The target is a bacterial PilZ domain-containing protein. Its site combines a strand near the N-terminus with a helix and loop near the C-terminus, and the binder is a nanobody (VHH). Every structure and outcome here is a computed prediction, not a laboratory measurement.

Target sequence: MSYKRQTIRLVIERHGELRRRGRTVACTVVDLSETGVRVRAGSAFTVGEELQLTCHLAKNRLLECTVEVTHATASSFGARITDISPEHLTQLKQFIDDLIAMNFPTA

Starting nanobody: QVQLQESGGGLVQPGGSLRLSCAASGTLVRDIAIGWYRQAPGKERELVASISPVGIEAYAESVEGRFTISRDNVKNTLYLQMNSLKPEDTAMYYCRDYYTNSWGQGTQVTVSS

The predicted pose of the binder on its target:
């Protein structure tokens, strides 16, 4: 019995930055989960590319992680989180839990 | 009294599409947190997708990129557009009003070759 298999992905908009070889590109995180993100940026990215992502989840809640592009269009990409510190993972999990509790009450 | 009636299920081949509907009465879908759950035989009921009154959408990771939740506030109906269907999507699909914890009777989706 595997109760904790379901990972929830939230459709949101949060400002962020992508770093690639010392260059910083502004982006918008348009959905996220404990394991991945979808990102809108003004340039194309290649499947398999690794990028440093910084995302401002909320006041005093920062997500910093490494992501690997898993699929891409001309202006957006999906990526999985491949490296994240325990501190930032905790911030991400708490953000997701808080947003779910706020928006989807358990009557 | 909130009542929810699902429709749109059926038999479809892998890779196919279906659109589920949940007609609501006794409440306005724009005013509530409402969503879709599914249950396969012998398994627990699980979240598929939900939408809050302010428009926050939550999806199970397993349906990411394939399913889209939406509302038609004029018809007072919740929708689930299901694309790229897989055999593991086979289940009874239920509509849920989070505020009253009301459920519909379900609509069966079967994905098989």
């Amino acid at each position: 019995m595997s109760y904790k298999r379901q990972t929830i992905r939230l459709v949101i908009e949060r400002h962020g930055e992508l770093r690639r070889r010392g260059r910083t590109v502004a982006c918008t995180v348009v959905d996220l989960s404990e394991t991945g993100v979808r990102v809108r940026a003004g340039s194309a990215f290649t499947v398999g590319e690794e990028l440093q992502l910084t995302c401002h989840l909320a006041k005093n809640r920062l997500l910093e992680c490494t992501v690997e592009v898993t699929h891409a269009t001309a202006s957006s990409f999906g990526a999985r989180i491949t490296d994240i510190s325990p501190e930032h993972l905790t911030q991400l999990k708490q953000f997701i839990d808080d947003l779910i509790a706020m928006n989807f009450p358990t009557a | 009294q909130v009542q929810l009636q699902e429709s749109g299920g059926g038999l479809v081949q892998p890779g196919g599409s279906l659109r589920l509907s949940c007609a609501a009465s006794g409440t306005l879908v724009r005013d509530i947190a409402i969503g879709w759950y599914r249950q396969a035989p012998g398994k627990e009921r699980e979240l598929v997708a939900s939408i809050s009154p302010v428009g926050i959408e939550a999806y199970a990771e397993s349906v990411e990129g394939r399913f889209t939740i939406s509302r038609d506030n004029v018809k007072n109906t919740l929708y689930l557009q299901m694309n790229s269907l897989k055999p593991e999507d086979t289940a009874m699909y239920y509509c849920r009003d989070y505020y009253t914890n009301s459920w519909g009777q379900g609509t069966q989706v079967t994905v098989s070759s």

Numbering is sequential along each chain, without an antibody scheme. Initially, binder Glu57 and Tyr59 (CDR2) and Glu61 (framework) form backbone hydrogen bonds with target Val11, Arg9 and Thr7, respectively. Binder Ala33 (CDR1), Ser50, Ser52, Ala58 (all CDR2) and Tyr98 (CDR3) gather around target Phe104. Each variant is made from, and compared with, the incumbent: the best design so far.

For binding to the target, S52D/A58T is predicted to be very harmful. Binder Ser52 originally hydrogen-bonds to target Asn103 and, like Ala58, touches target Phe104. The variant has no reliable placement. A charge or added bulk beside that aromatic ring may be responsible.

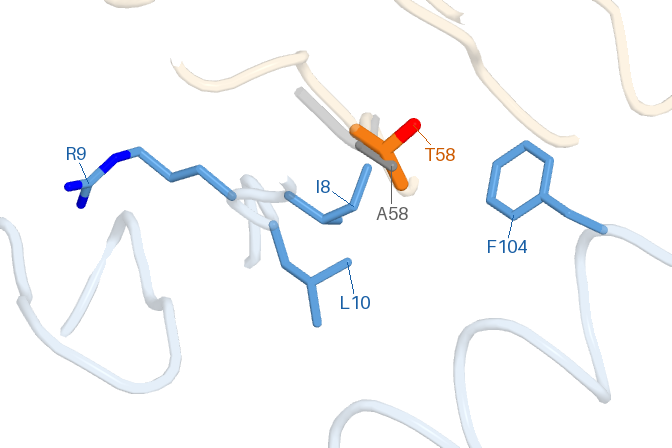
Binder change A58T, old side chain gray and new orange, with target Ile8, Arg9, Leu10 and Phe104 in blue. Each close-up shows one of several predicted models, with close polar atoms joined by dashes; the discussion ignores those that don't recur across predictions.

With I56V/E57N, the modelled binder appears to hold the target far less tightly. In the incumbent, CDR2 residue Ile56 rests against Leu99 and Asn103 of the target helix, and Glu57 against target Val11. No dependable arrangement emerges afterwards, perhaps because the shorter side chains cover these surfaces poorly.

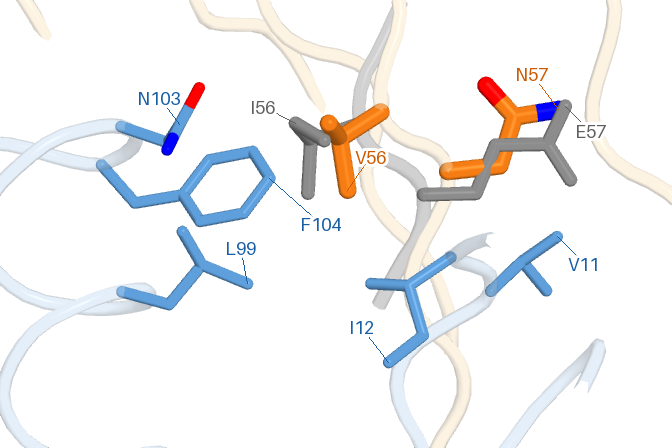
I56V/E57N beside target Val11, Leu99 and Asn103.

The model suggests that I34T/E57K leaves affinity much lower than before. Binder Ile34 has no lasting target contact, so threonine might act through the nanobody's own fold, while lysine reverses the charge beside target Val11. The docking becomes uncertain, and neither change can be singled out.

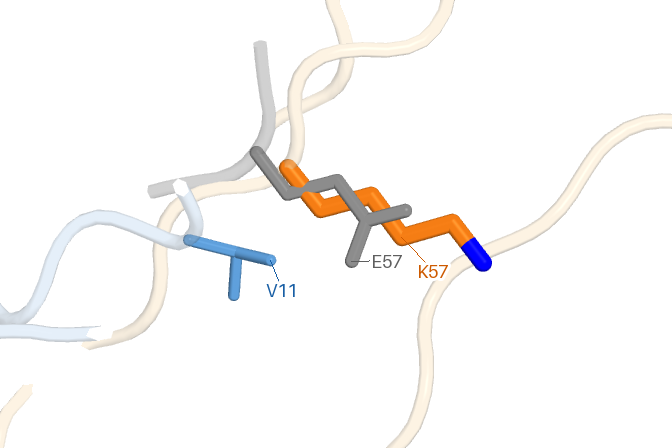
E57K beside target Val11.

After A58I/Y98L, the predicted complex stays about as strong as before. Binder Ile58 keeps alanine's contact with target Phe104 and also reaches Ile8 and Leu10. Binder Leu98 retains target Phe104 and adds Pro105. These hydrophobic replacements seem tolerated, but the extra contacts bring no clear benefit, and the incumbent stays.

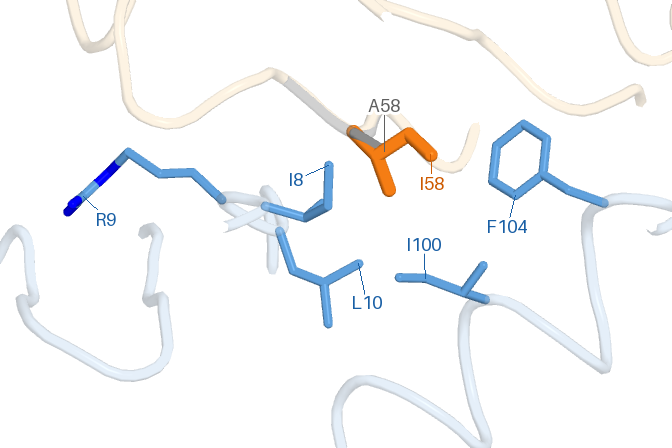
A58I among target Ile8, Leu10, Ile100 and Phe104.

For predicted binding, I56V/Y98G is severely damaging. Valine trims the side chain lying on target Leu99 and Asn103, and glycine removes the ring that meets target Phe104. The binder no longer settles in a trustworthy position, plausibly because both changes take away packing surface.

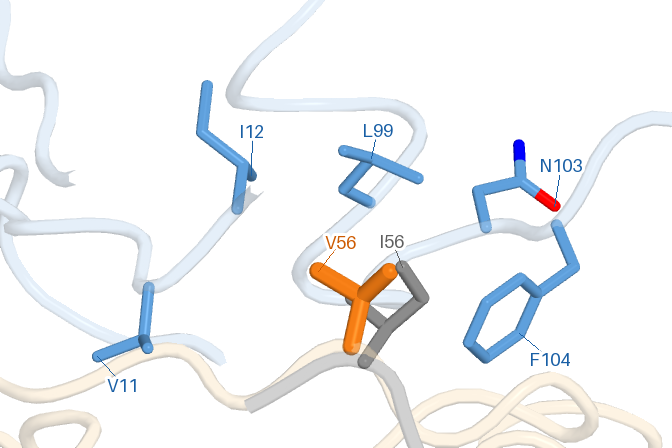
I56V near target Leu99, Asn103 and Phe104.

With A33V/S50T, the binder is expected to bind much more loosely. Both original residues are small and sit against target Phe104, and both replacements branch close to the backbone. Crowding of the ring is a reasonable inference, though there is no credible bound structure to confirm it.

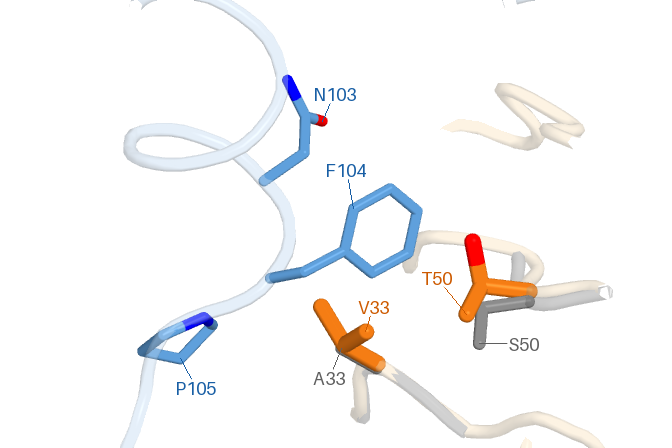
A33V/S50T with target Asn103, Phe104 and Pro105.

The model puts affinity far lower after A58M/Y59P. Binder Tyr59 normally pairs its backbone with target Arg9 and leans on Val11. Proline lacks an amide hydrogen and suits strand pairing poorly, which could explain why the placement becomes doubtful. The longer methionine beside target Phe104 may also contribute.

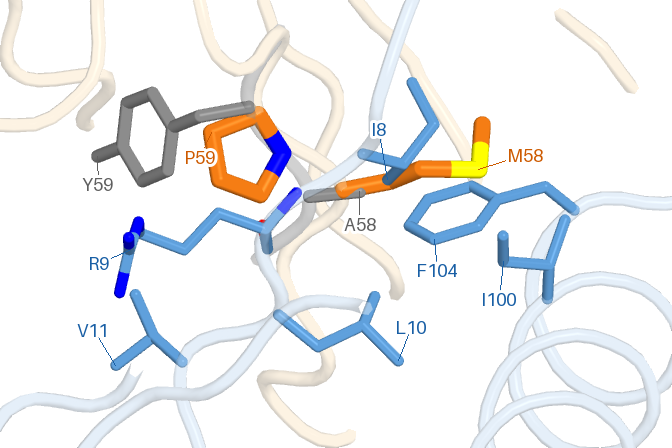
A58M/Y59P alongside target Arg9, Val11 and Phe104.

Owing to A58S/Y98V, the computed complex weakens sharply. Both binder positions touch target Phe104 in the incumbent, whereas the variant has no well-defined docking. Serine adds polarity and valine has less reach than tyrosine or the tolerated leucine, so either might spoil the ring's surroundings.

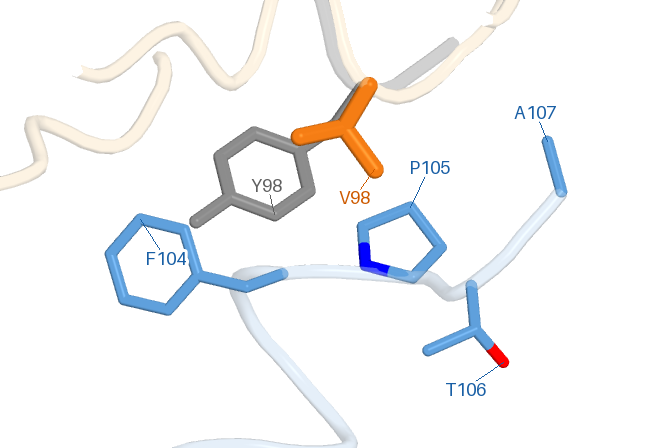
Y98V near target Phe104, Pro105, Thr106 and Ala107.

For binding, S52F/I56V is predicted to be highly detrimental. Phenylalanine cannot supply serine's hydrogen bond to target Asn103 and needs much more room, while valine offers less surface to target Leu99. Either could explain why the binder cannot be placed with confidence.

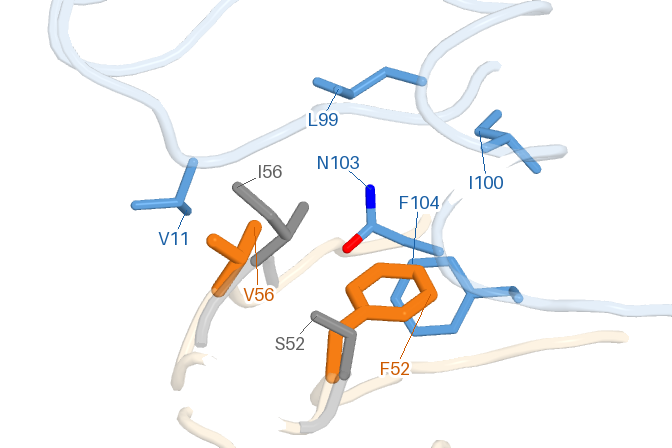
S52F/I56V beside target Leu99, Asn103 and Phe104.

With I32T/Y99N, the modelled binder appears to bind less tightly. Binder position 32 makes no stable contact in either form, but Asn99 gives up tyrosine's contact with target Pro105. The binder shifts: its Ala33 moves from target Phe104 to Asn103 and Pro105, and its Leu47 gains contact with target Ile8. Hydrogen bonds from binder Leu47 to target Gln6 and binder Ser52 to target Asn103 disappear, which may account for the decline.

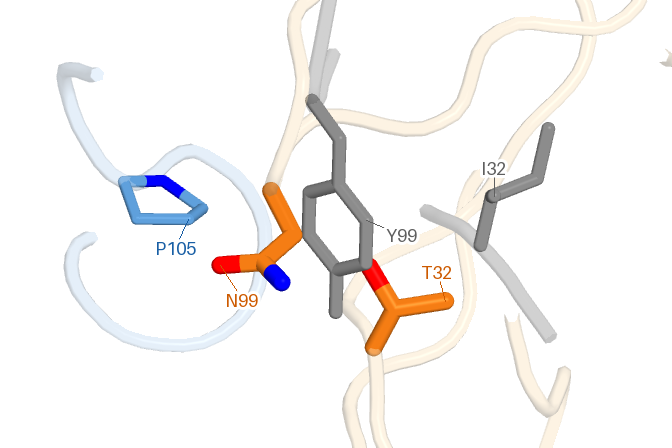
I32T/Y99N with target Pro105.

The model suggests that S50N/N101D greatly reduces affinity. Binder Asn50 still meets target Phe104, and Asp101 in CDR3 rests on target Ala107, which asparagine only grazes. However, binder Ala58 loses target Phe104. The larger residue at 50 may disturb the fit around the ring, although the new charge could also matter.

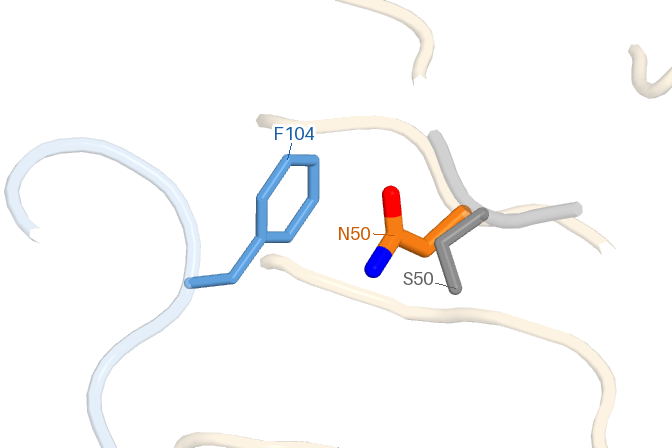
S50N beside target Phe104.

Owing to R30S/E57I, the predicted complex strengthens, and this variant becomes the incumbent. Binder Ile57 preserves both the backbone hydrogen bond and the packing with target Val11, and binder Tyr98 gains target Pro105. Isoleucine plausibly suits a valine neighbour better than glutamate, asparagine or lysine does. Binder position 30 has no persistent contact before or after, but an indirect contribution remains possible.

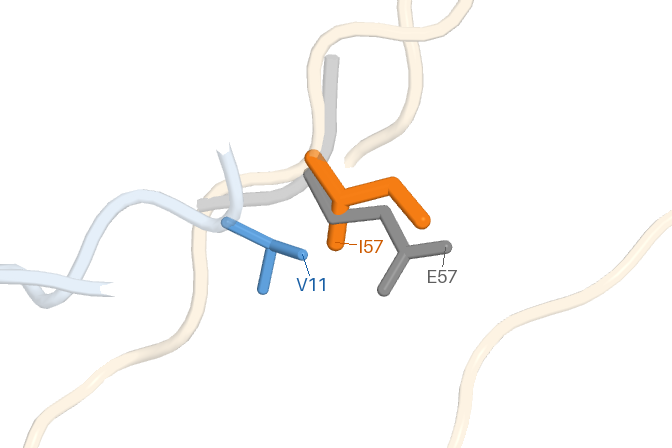
E57I beside target Val11.

For predicted binding, Y98G/N101D is very harmful. In the new incumbent, Tyr98 covers target Phe104 and Pro105, and Asn101 lies against target Ala107. The variant finds no convincing position. Glycine probably strips that cover and loosens CDR3, though aspartate may share responsibility.

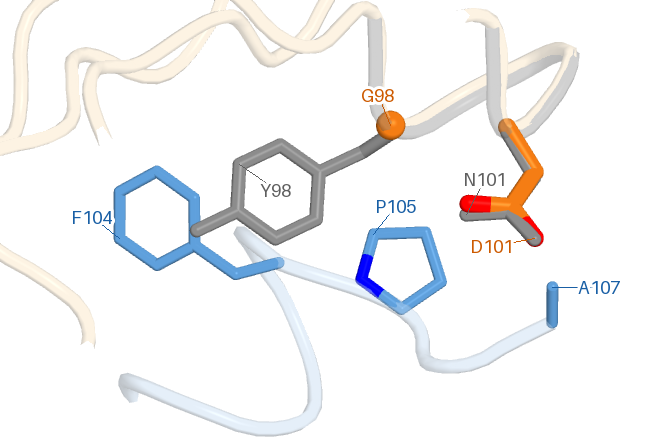
Y98G/N101D with target Phe104, Pro105 and Ala107.

With Y59H/R96T, the binder is expected to bind far less tightly. Binder His59 keeps the backbone bond to target Arg9 but trades tyrosine's contact with Val11 for packing on Arg9 and a hydrogen bond to Asp31. Binder Thr96 loses arginine's glancing contact with the target's tail, and binder Tyr98 loses target Pro105. The new polar interaction apparently cannot make up for the lost nonpolar packing.

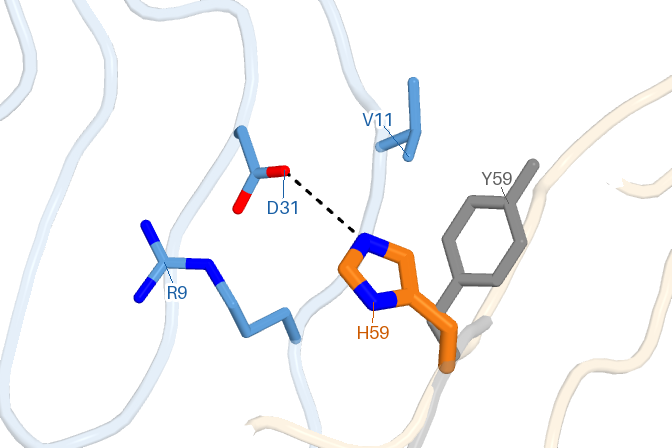
Y59H among target Arg9, Val11 and Asp31.

The model indicates that S50D/Y59L leaves affinity much lower. Aspartate brings a charge to where serine touches target Phe104, and leucine replaces the aromatic ring lying on target Val11. Both are plausible costs, but the bound arrangement is too uncertain to reveal new contacts.

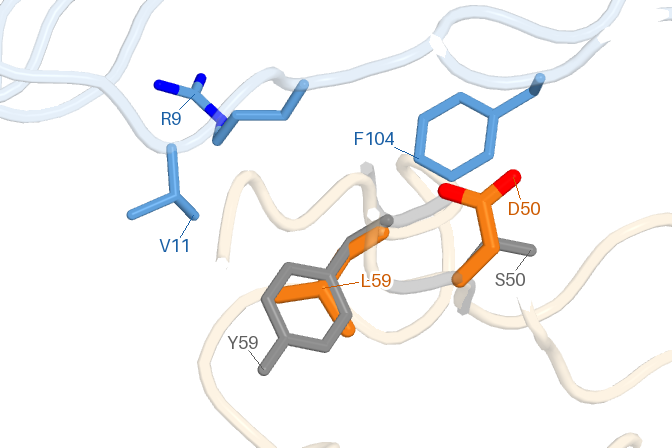
S50D/Y59L near target Arg9, Val11 and Phe104.

Owing to I56L/Y99N, the computed complex strengthens, and both changes are kept. Binder Leu56 touches target Leu99 and Asn103 just as isoleucine does, and binder Glu61 regains a hydrogen bond to target Ser33 seen in the starting design. Binder Asn99 brushes target Pro105. Tyr99 has no lasting contact in the design it replaces, so losing that ring may cost less than in I32T/Y99N. Leucine may also fit the helix better, but the contacts do not settle which change helps.

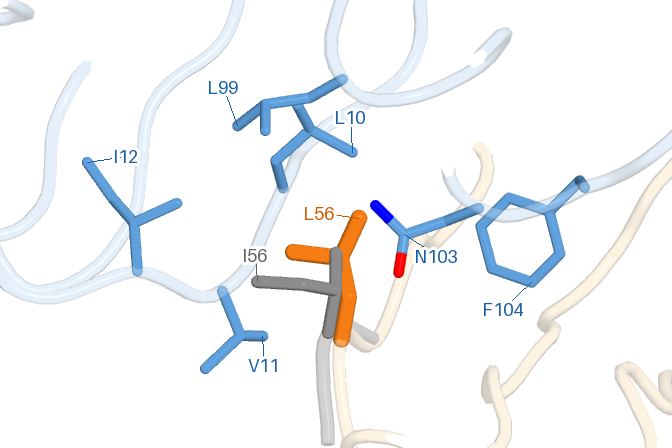
I56L near target Val11, Leu99, Asn103 and Phe104.

The best design overall carries R30S/I56L/E57I/Y99N and is predicted to bind far better than the starting nanobody, with a confidently modelled interface.

Final sequence: QVQLQESGGGLVQPGGSLRLSCAASGTLVSDIAIGWYRQAPGKERELVASISPVGLIAYAESVEGRFTISRDNVKNTLYLQMNSLKPEDTAMYYCRDYNTNSWGQGTQVTVSS

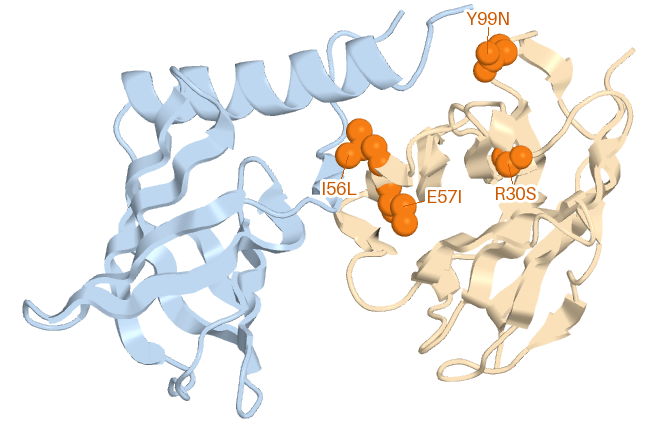
The whole final complex, target pale blue and binder pale orange, with side chains that differ from the start as orange spheres.

Against this target, the predictions favor a binder that pairs with the N-terminal strand while enclosing Phe104. Binder positions 57, 59 and 61 supply the backbone pairing, with hydrophobic Ile57 and aromatic Tyr59 against target Val11. Binder Glu61 and Glu64 add salt bridges to target Arg9 and Arg38, respectively. Around target Phe104, the favored binder residues are small, uncharged Ala33, Ser50 and Ser52, the last also bonding to target Asn103. Position 58 appears to suit a nonpolar residue and 98 a large hydrophobic one: alanine with tyrosine, or isoleucine with leucine. Leucine at binder position 56 covers the target helix.

The predictions argue against charge or bulk at binder positions 50 and 52, valine at 56, glycine or valine at 98, and replacing Tyr59, with aspartate at 101 also suspect. Because all changes come in pairs, these preferences for individual positions remain inferences.